Nanobody replacements against a bacterial plasmid stabilization protein

The target is a bacterial plasmid stabilization protein: MTYAVQILPVAARAIRKLSPEAKRRVQAMIELLEDDPRPPAAKKLTARPEWRVRSGDYRLLYRIEDAVLTVTIVDAGHRREIYR

The starting nanobody, numbered sequentially along its chain: QVQLQESGGGLVQPGGSLRLSCAASGFFVNSFEMNWVRQAPGEGREWVSSIEGDTDITYYADSVKGRFTIARDNVKNTLYLLMDSLKSDDTAVYYCARRLGSDGGDISTLRSWGQGTQVTVSS

In silico complex, binder last:
Amino acid sequence: MTYAVQILPVAARAIRKLSPEAKRRVQAMIELLEDDPRPPAAKKLTARPEWRVRSGDYRLLYRIEDAVLTVTIVDAGHRREIYR
Amino acid sequence: QVQLQESGGGLVQPGGSLRLSCAASGFFVNSFEMNWVRQAPGEGREWVSSIEGDTDITYYADSVKGRFTIARDNVKNTLYLLMDSLKSDDTAVYYCARRLGSDGGDISTLRSWGQGTQVTVSS
């Protein structure tokens, strides 16, 4: 069962600013989510609908909509927003 | 699964026109950089054109500027290449492919390649 990925404009802009190596890592994470939106490396965030997956210093924040088989990338980047 | 399916190729005389289509499934074409690449017999792959996912900015190889137009239909989730003033040098298999954002024209980072559609320009 395969999920279609869409990327919100704010996340797309964040990804464009990444180095070529960082973009390749993010591309690999997106490809993983297309195959399995809930991979072992992903964490469901507490009290909110988003999930998080990371590779090295980079992470994606995303939502899963099983009814329409869609993953929406809502944020990407280096920063830890949860822990200042 | 992520799939791209090219169509619309064929045999055309020099000076003729064709419109190629690339139907996408498994992702949204307006979220990725979409690309056309061609391969002539016995040649390496040559990048032809790109359209950005978030800005709709278009780019063209010098060999096709002014003759080819890349376009996207987000409702049909389909990429197009409108080819005018075709020359024998345009004879190739044409592929579409996607990328997560621009990477300076390096085709080695393109993913999800279609199976290609043959364009033959013959006098």
């Amino acid at each position: 069962m395969t999920y279609a990925v869409q990327i919100l404009p704010v996340a797309a802009r964040a990804i464009r600013k990444l180095s070529p190596e960082a973009k390749r890592r993010v591309q690999a994470m997106i490809e993983l989510l297309e195959d399995d939106p809930r991979p072992p490396a992903a964490k469901k965030l507490t009290a909110r609908p988003e999930w998080r997956v990371r590779s090295g210093d980079y992470r994606l924040l995303y939502r899963i909509e099983d009814a329409v088989l869609t993953v929406t990338i809502v944020d990407a980047g280096h920063r830890r927003e949860i822990y200042r | 699964q992520v799939q791209l399916q090219e169509s619309g190729g064929g045999l055309v005389q020099p000076g003729g026109s064709l419109r190629l289509s690339c139907a996408a499934s498994g992702f949204f074409v307006n979220s990725f950089e979409m690309n056309w690449v061609r391969q002539a017999p016995g040649e390496g792959r040559e990048w032809v054109s790109s359209i950005e996912g978030d800005t709709d900015i278009t780019y063209y190889a010098d060999s096709v500027k002014g003759r080819f137009t890349i376009a996207r239909d987000n409702v049909k989730n389909t990429l197009y290449l409108l080819m005018d003033s075709l020359k024998s040098d345009d004879t190739a298999v044409y592929y579409c492919a996607r990328r997560l954002g621009s990477d300076g024209g390096d085709i080695s980072t393109l993913r999800s390649w279609g199976q290609g559609t043959q364009v033959t320009v013959s006098s």

All structures here are computed models, so every effect on binding is a prediction and not a measurement.

1. What does R99G, in the binder's CDR3, do to the starting design? The mutant is far superior by the score and becomes the parent sequence. R99 only grazes target Q27, and glycine makes no lasting contact. Elsewhere, binder F32, E52 and D54 gain contacts with target V5, R16 and P9, respectively, while binder V2 leaves target E34 and the binder's L100 backbone loses its hydrogen bond to Q27. Removing a bulky, little-used side chain may let the loops settle more favorably.

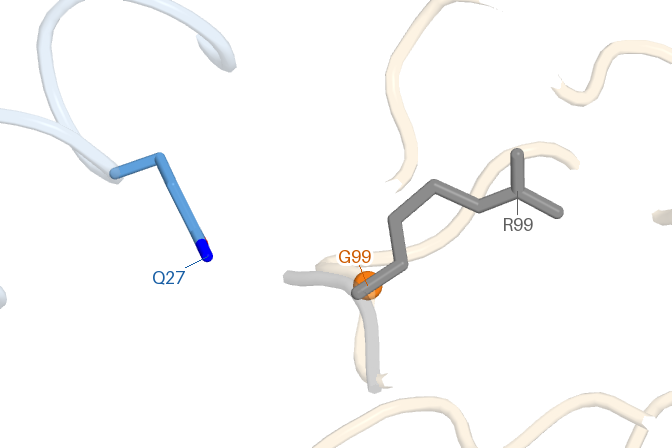
R99G beside target Q27, with the old side chain in gray, the new one in orange and target residues in blue. Throughout, dashed lines are the polar contacts of just the one model drawn; a bond that most other predictions lack is treated as absent in the text.

2. How does F32V/G101I, spanning CDR1 and CDR3, compare with the parent sequence? It is far inferior by the score, and the binder cannot be placed reliably. In the parent sequence, F32 rests against the hydrophobic target residues V5, I7 and I30, and the G101 backbone hydrogen-bonds to target K23. Valine may be too small to cover that patch, or isoleucine may strain CDR3, but the two effects cannot be separated.

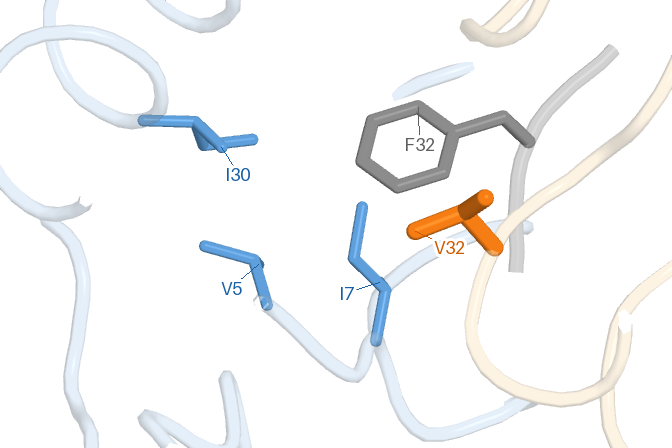
F32V with target V5, I7 and I30.

3. Does R111K, in CDR3, make a difference? The mutant is about level by the score, and the parent sequence keeps arginine. Binder R111 lies against target Q27 and forms a salt bridge with target E31, whereas lysine retains only the Q27 contact. That particular bridge therefore seems dispensable here, perhaps because lysine still holds a positive charge near the glutamate.

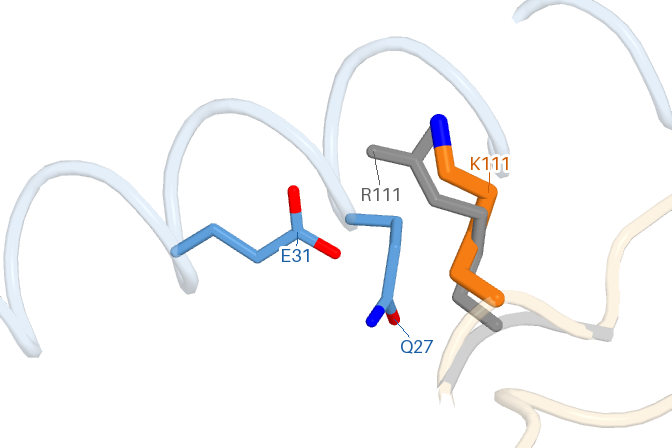
R111K with target Q27 and E31.

4. What follows from the CDR3 pair G101S/G105P? Superior by the score, this mutant becomes the parent sequence. Binder S101 keeps the backbone hydrogen bond to target K23 and adds contact with target R16, which binder E52 no longer touches. Position 105 has no persistent target contact as either glycine or proline. Both replacements restrict a flexible backbone and may help hold the loop in shape, though neither can be credited alone.

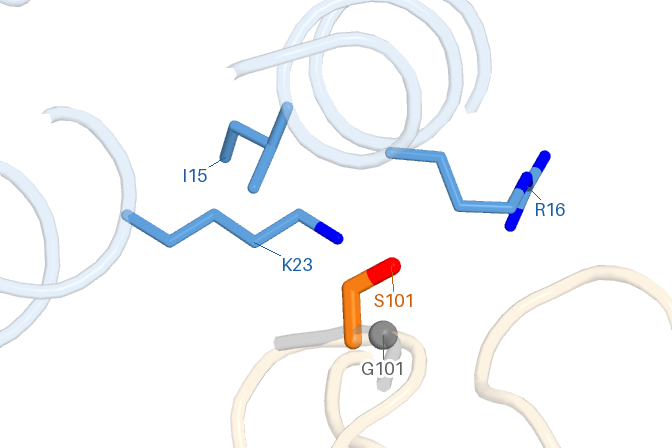
G101S with target I15, R16 and K23.

5. How does the binder fare with R98Y, at the start of CDR3? By the score it is far inferior, and no dependable bound arrangement emerges. Binder R98 forms a salt bridge with E34 on a target helix. Tyrosine removes the positive charge and puts a rigid ring in place of a flexible chain, so lost charge pairing, poor fit or both could be responsible.

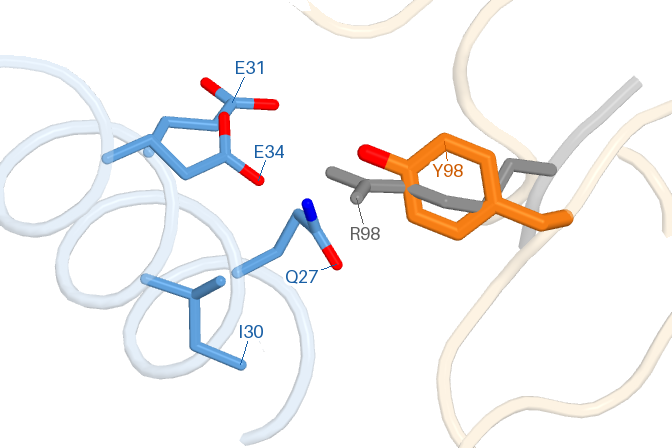
R98Y with target Q27, I30, E31 and E34.

6. What is the effect of F27H in CDR1? The result is far inferior by the score. Binder F27 only brushes target A4, V5 and E34, and histidine still brushes A4 and V5, so the contacts do not explain so large a drop. One possibility is that the hydrophobic phenylalanine supports the shape of CDR1 in a way that a more polar ring cannot.

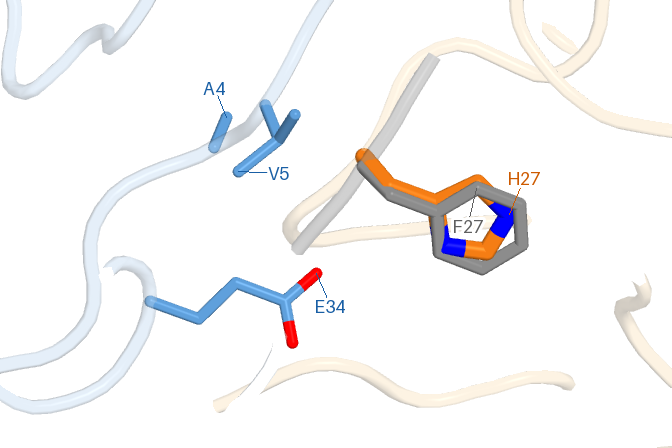
F27H with target A4, V5 and E34.

7. Where does F28L, at the next CDR1 position, leave the design? It leaves it far inferior by the score. Binder F28 lies along A4, V5 and Q6 of a target strand and makes a backbone-to-backbone hydrogen bond with V5. Leucine preserves that bond and the Q6 contact but loses the packing against A4 and V5. A broad, flat ring probably covers this strand better than a smaller, branched side chain.

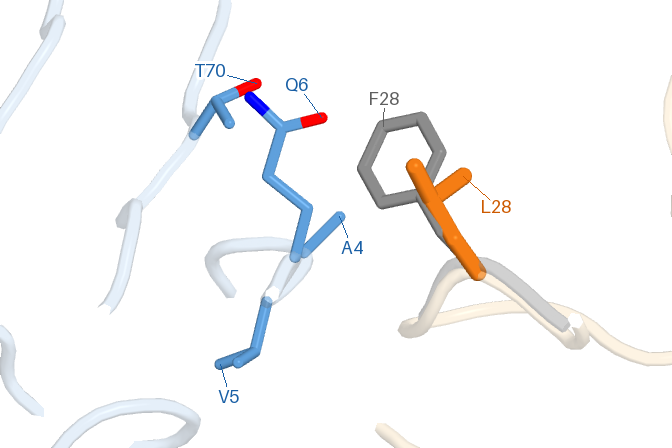
F28L with target A4, V5, Q6 and T70.

8. What happens with F27M/S101Q, in CDR1 and CDR3? This mutant is inferior by the score. Binder M27 retains only a light touch on target A4. Binder Q101 still meets target R16 but lacks the backbone hydrogen bond to target K23, and the backbone bond between binder F28 and target V5 also disappears. Both loops may have shifted, although the cost cannot be assigned to either replacement.

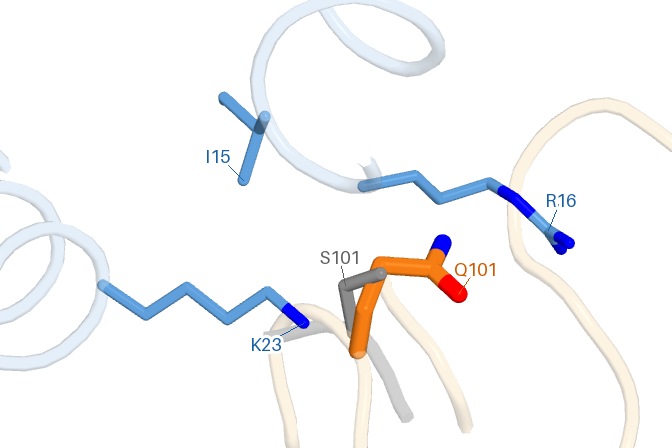
S101Q with target I15, R16 and K23.

9. How does F28H compare with the parent sequence? By the score, it is far inferior. Like leucine, histidine keeps the backbone bond to target V5 and the contact with target Q6 while giving up the packing against A4 and V5. Neither an aliphatic side chain nor a smaller polar ring substitutes for phenylalanine, which suggests that its size and nonpolar face both matter.

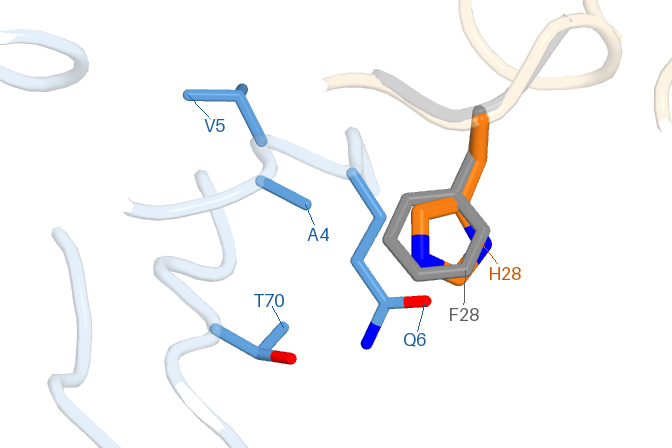
F28H with target A4, V5, Q6 and T70.

10. What does S101M do in CDR3? The replacement proves inferior by the score. Methionine keeps serine's contact with target R16 and the backbone bond to target K23, and it also reaches target A12 and I15. The contacts alone do not account for the decline. Fitting a long, flexible side chain against this helix may cost more than the added packing returns.

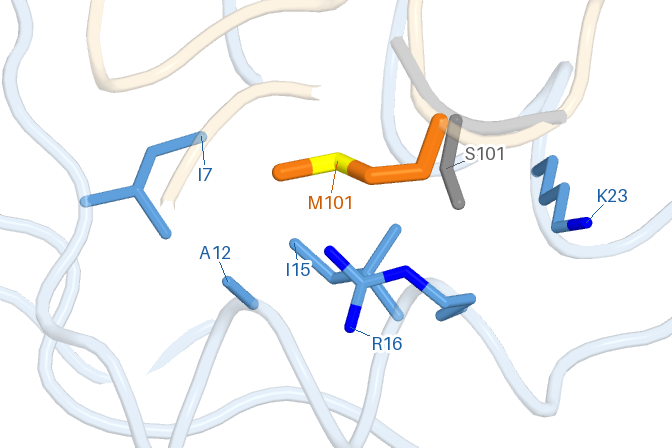
S101M with target I7, A12, I15, R16 and K23.

11. Does I107T, further along CDR3, change the outcome? The mutant is superior by the score and is carried forward as the parent sequence. Neither isoleucine nor threonine stays in contact with the target, but binder D103 gains a salt bridge with target R24. The benefit is presumably indirect, with the smaller, more polar residue letting the loop bring its aspartate toward that arginine.

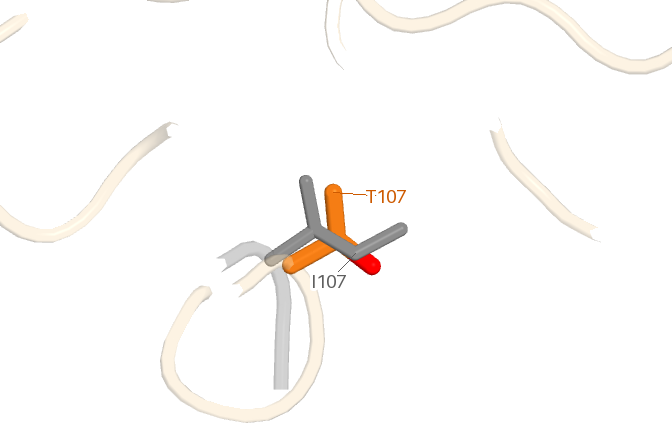
I107T, with no target residue near enough to be drawn.

12. What comes of R111Q in CDR3? It is far inferior to the parent sequence by the score. Glutamine stays against target Q27 but cannot form the salt bridge with target E31, and the bridge from binder D103 to target R24 is lost too. Lysine also lacks the E31 bridge in mutant 3, yet is tolerated. Positive charge may therefore matter more than the exact pairing, though the two mutants have different parent sequences.

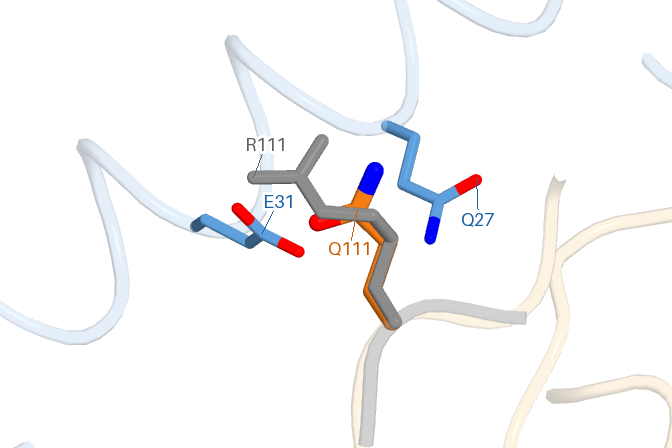
R111Q with target Q27 and E31.

13. How do the CDR3 replacements S101M/R111K behave together? The combination is far inferior by the score. Binder M101 lies against target A12, I15 and R16 but loses the backbone bond to target K23. Binder K111 only skims target Q27 and E31, and binder D103 loses its bridge to target R24. In earlier parent sequences, methionine alone costs less and lysine alone is neutral, so the two may compound each other or suit the T107 loop less well.

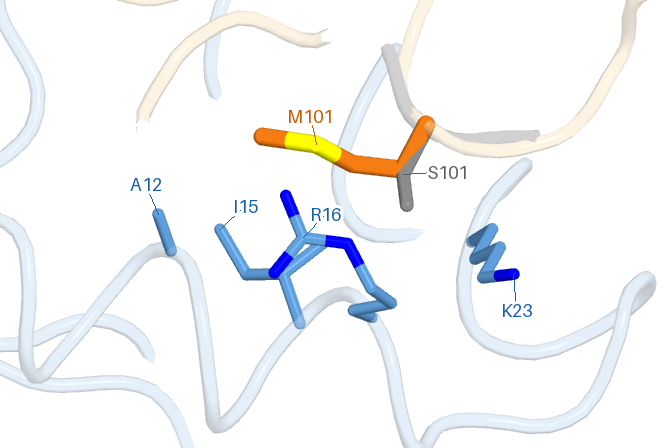
S101M with target A12, I15, R16 and K23.

14. What is the result of S31M in CDR1? Far inferior by the score, the mutant has no trustworthy placement on the target. Binder S31 sits against target Q6 and I7 and hydrogen-bonds to the I7 backbone. Methionine has no hydroxyl and is much longer, so it probably both forfeits that bond and crowds the strand.

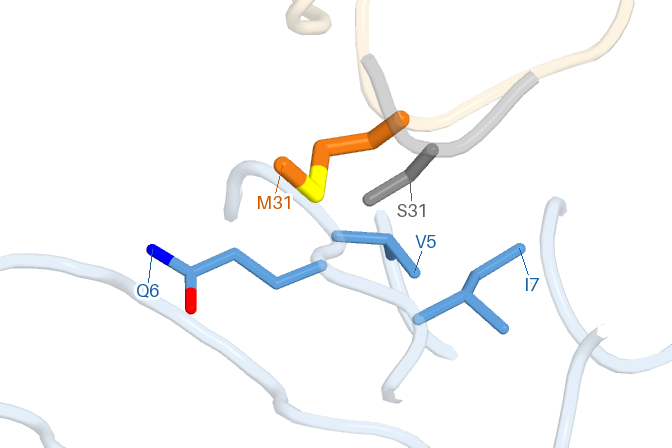
S31M with target V5, Q6 and I7.

15. How does the design respond to L100I in CDR3? The mutant comes out inferior by the score. Binder L100 nestles among target I15, K23, V26 and Q27, all on helices, whereas isoleucine holds only I15 and Q27. The two side chains are equal in size and similarly hydrophobic, so shape is the likely cause: isoleucine branches closer to the backbone and seems to fill this space less well.

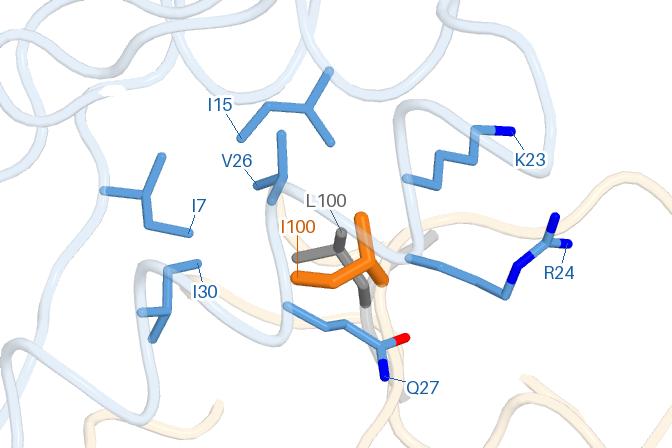
L100I with target I7, I15, K23, R24, V26, Q27 and I30.

16. What does F32H/L100I, in CDR1 and CDR3, produce? It gives a mutant that is far inferior by the score, with its position on the target left uncertain. In the parent sequence, F32 covers target V5, I7 and I30, while L100 fits against the target's helices. L100I alone is less damaging in the same parent sequence, so the further loss points to F32H, probably because polar histidine suits that hydrophobic patch poorly.

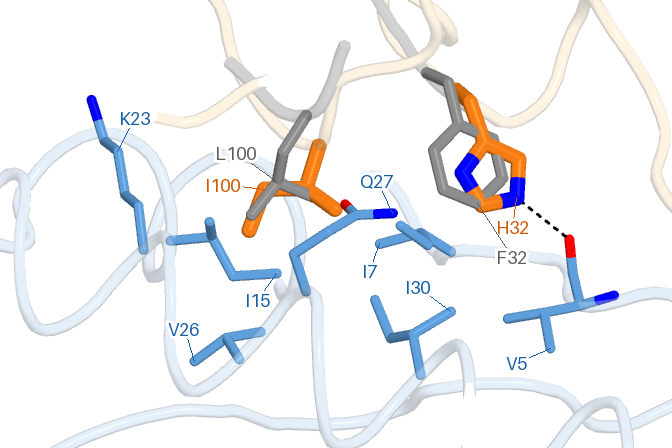
F32H/L100I with target V5, I7, I15, K23, V26, Q27 and I30.

The best design overall is mutant 11, which carries R99G/G101S/G105P/I107T. It is far superior to the starting design by the score, and its interface is predicted with confidence.

Its sequence is: QVQLQESGGGLVQPGGSLRLSCAASGFFVNSFEMNWVRQAPGEGREWVSSIEGDTDITYYADSVKGRFTIARDNVKNTLYLLMDSLKSDDTAVYYCARGLSSDGPDTSTLRSWGQGTQVTVSS

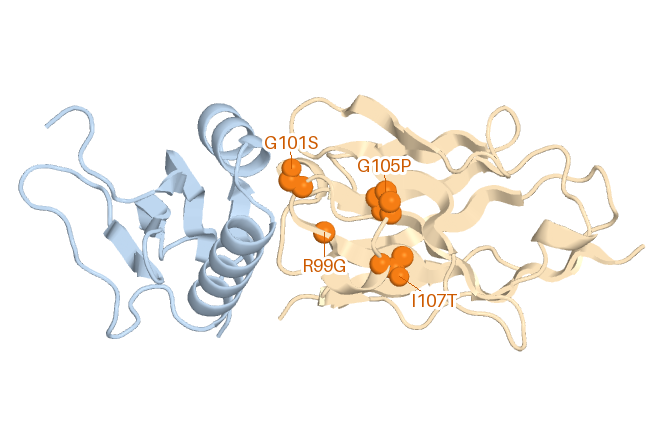
The whole final complex, with the target in pale blue, the binder in pale orange and the side chains that differ from the start as orange spheres.

Against this target, the predictions favor a closely fitted hydrophobic center. Binder F28 covers target A4, V5, Q6 and T70, binder F32 covers target V5, I7 and I30, and binder L100 fits among target I15, K23, V26 and Q27. They also favor small side chains at binder S31 and S101, which hydrogen-bond to target I7 and K23, the latter through the binder's backbone. Phenylalanine is preferred at binder position 27 despite its light contact.

Around that center, the models favor complementary charges: binder R98 and R111 opposite target E34 and E31, and binder D54 and D103 opposite target R16 and R24, although neither aspartate is tested by replacement. In CDR3 they prefer G99, T107 and, together with S101, P105, which probably act through loop shape. The predictions argue against smaller or more polar substitutes for the CDR1 phenylalanines, long side chains at binder positions 31 and 101, isoleucine at 100, and loss of positive charge at 98 or 111.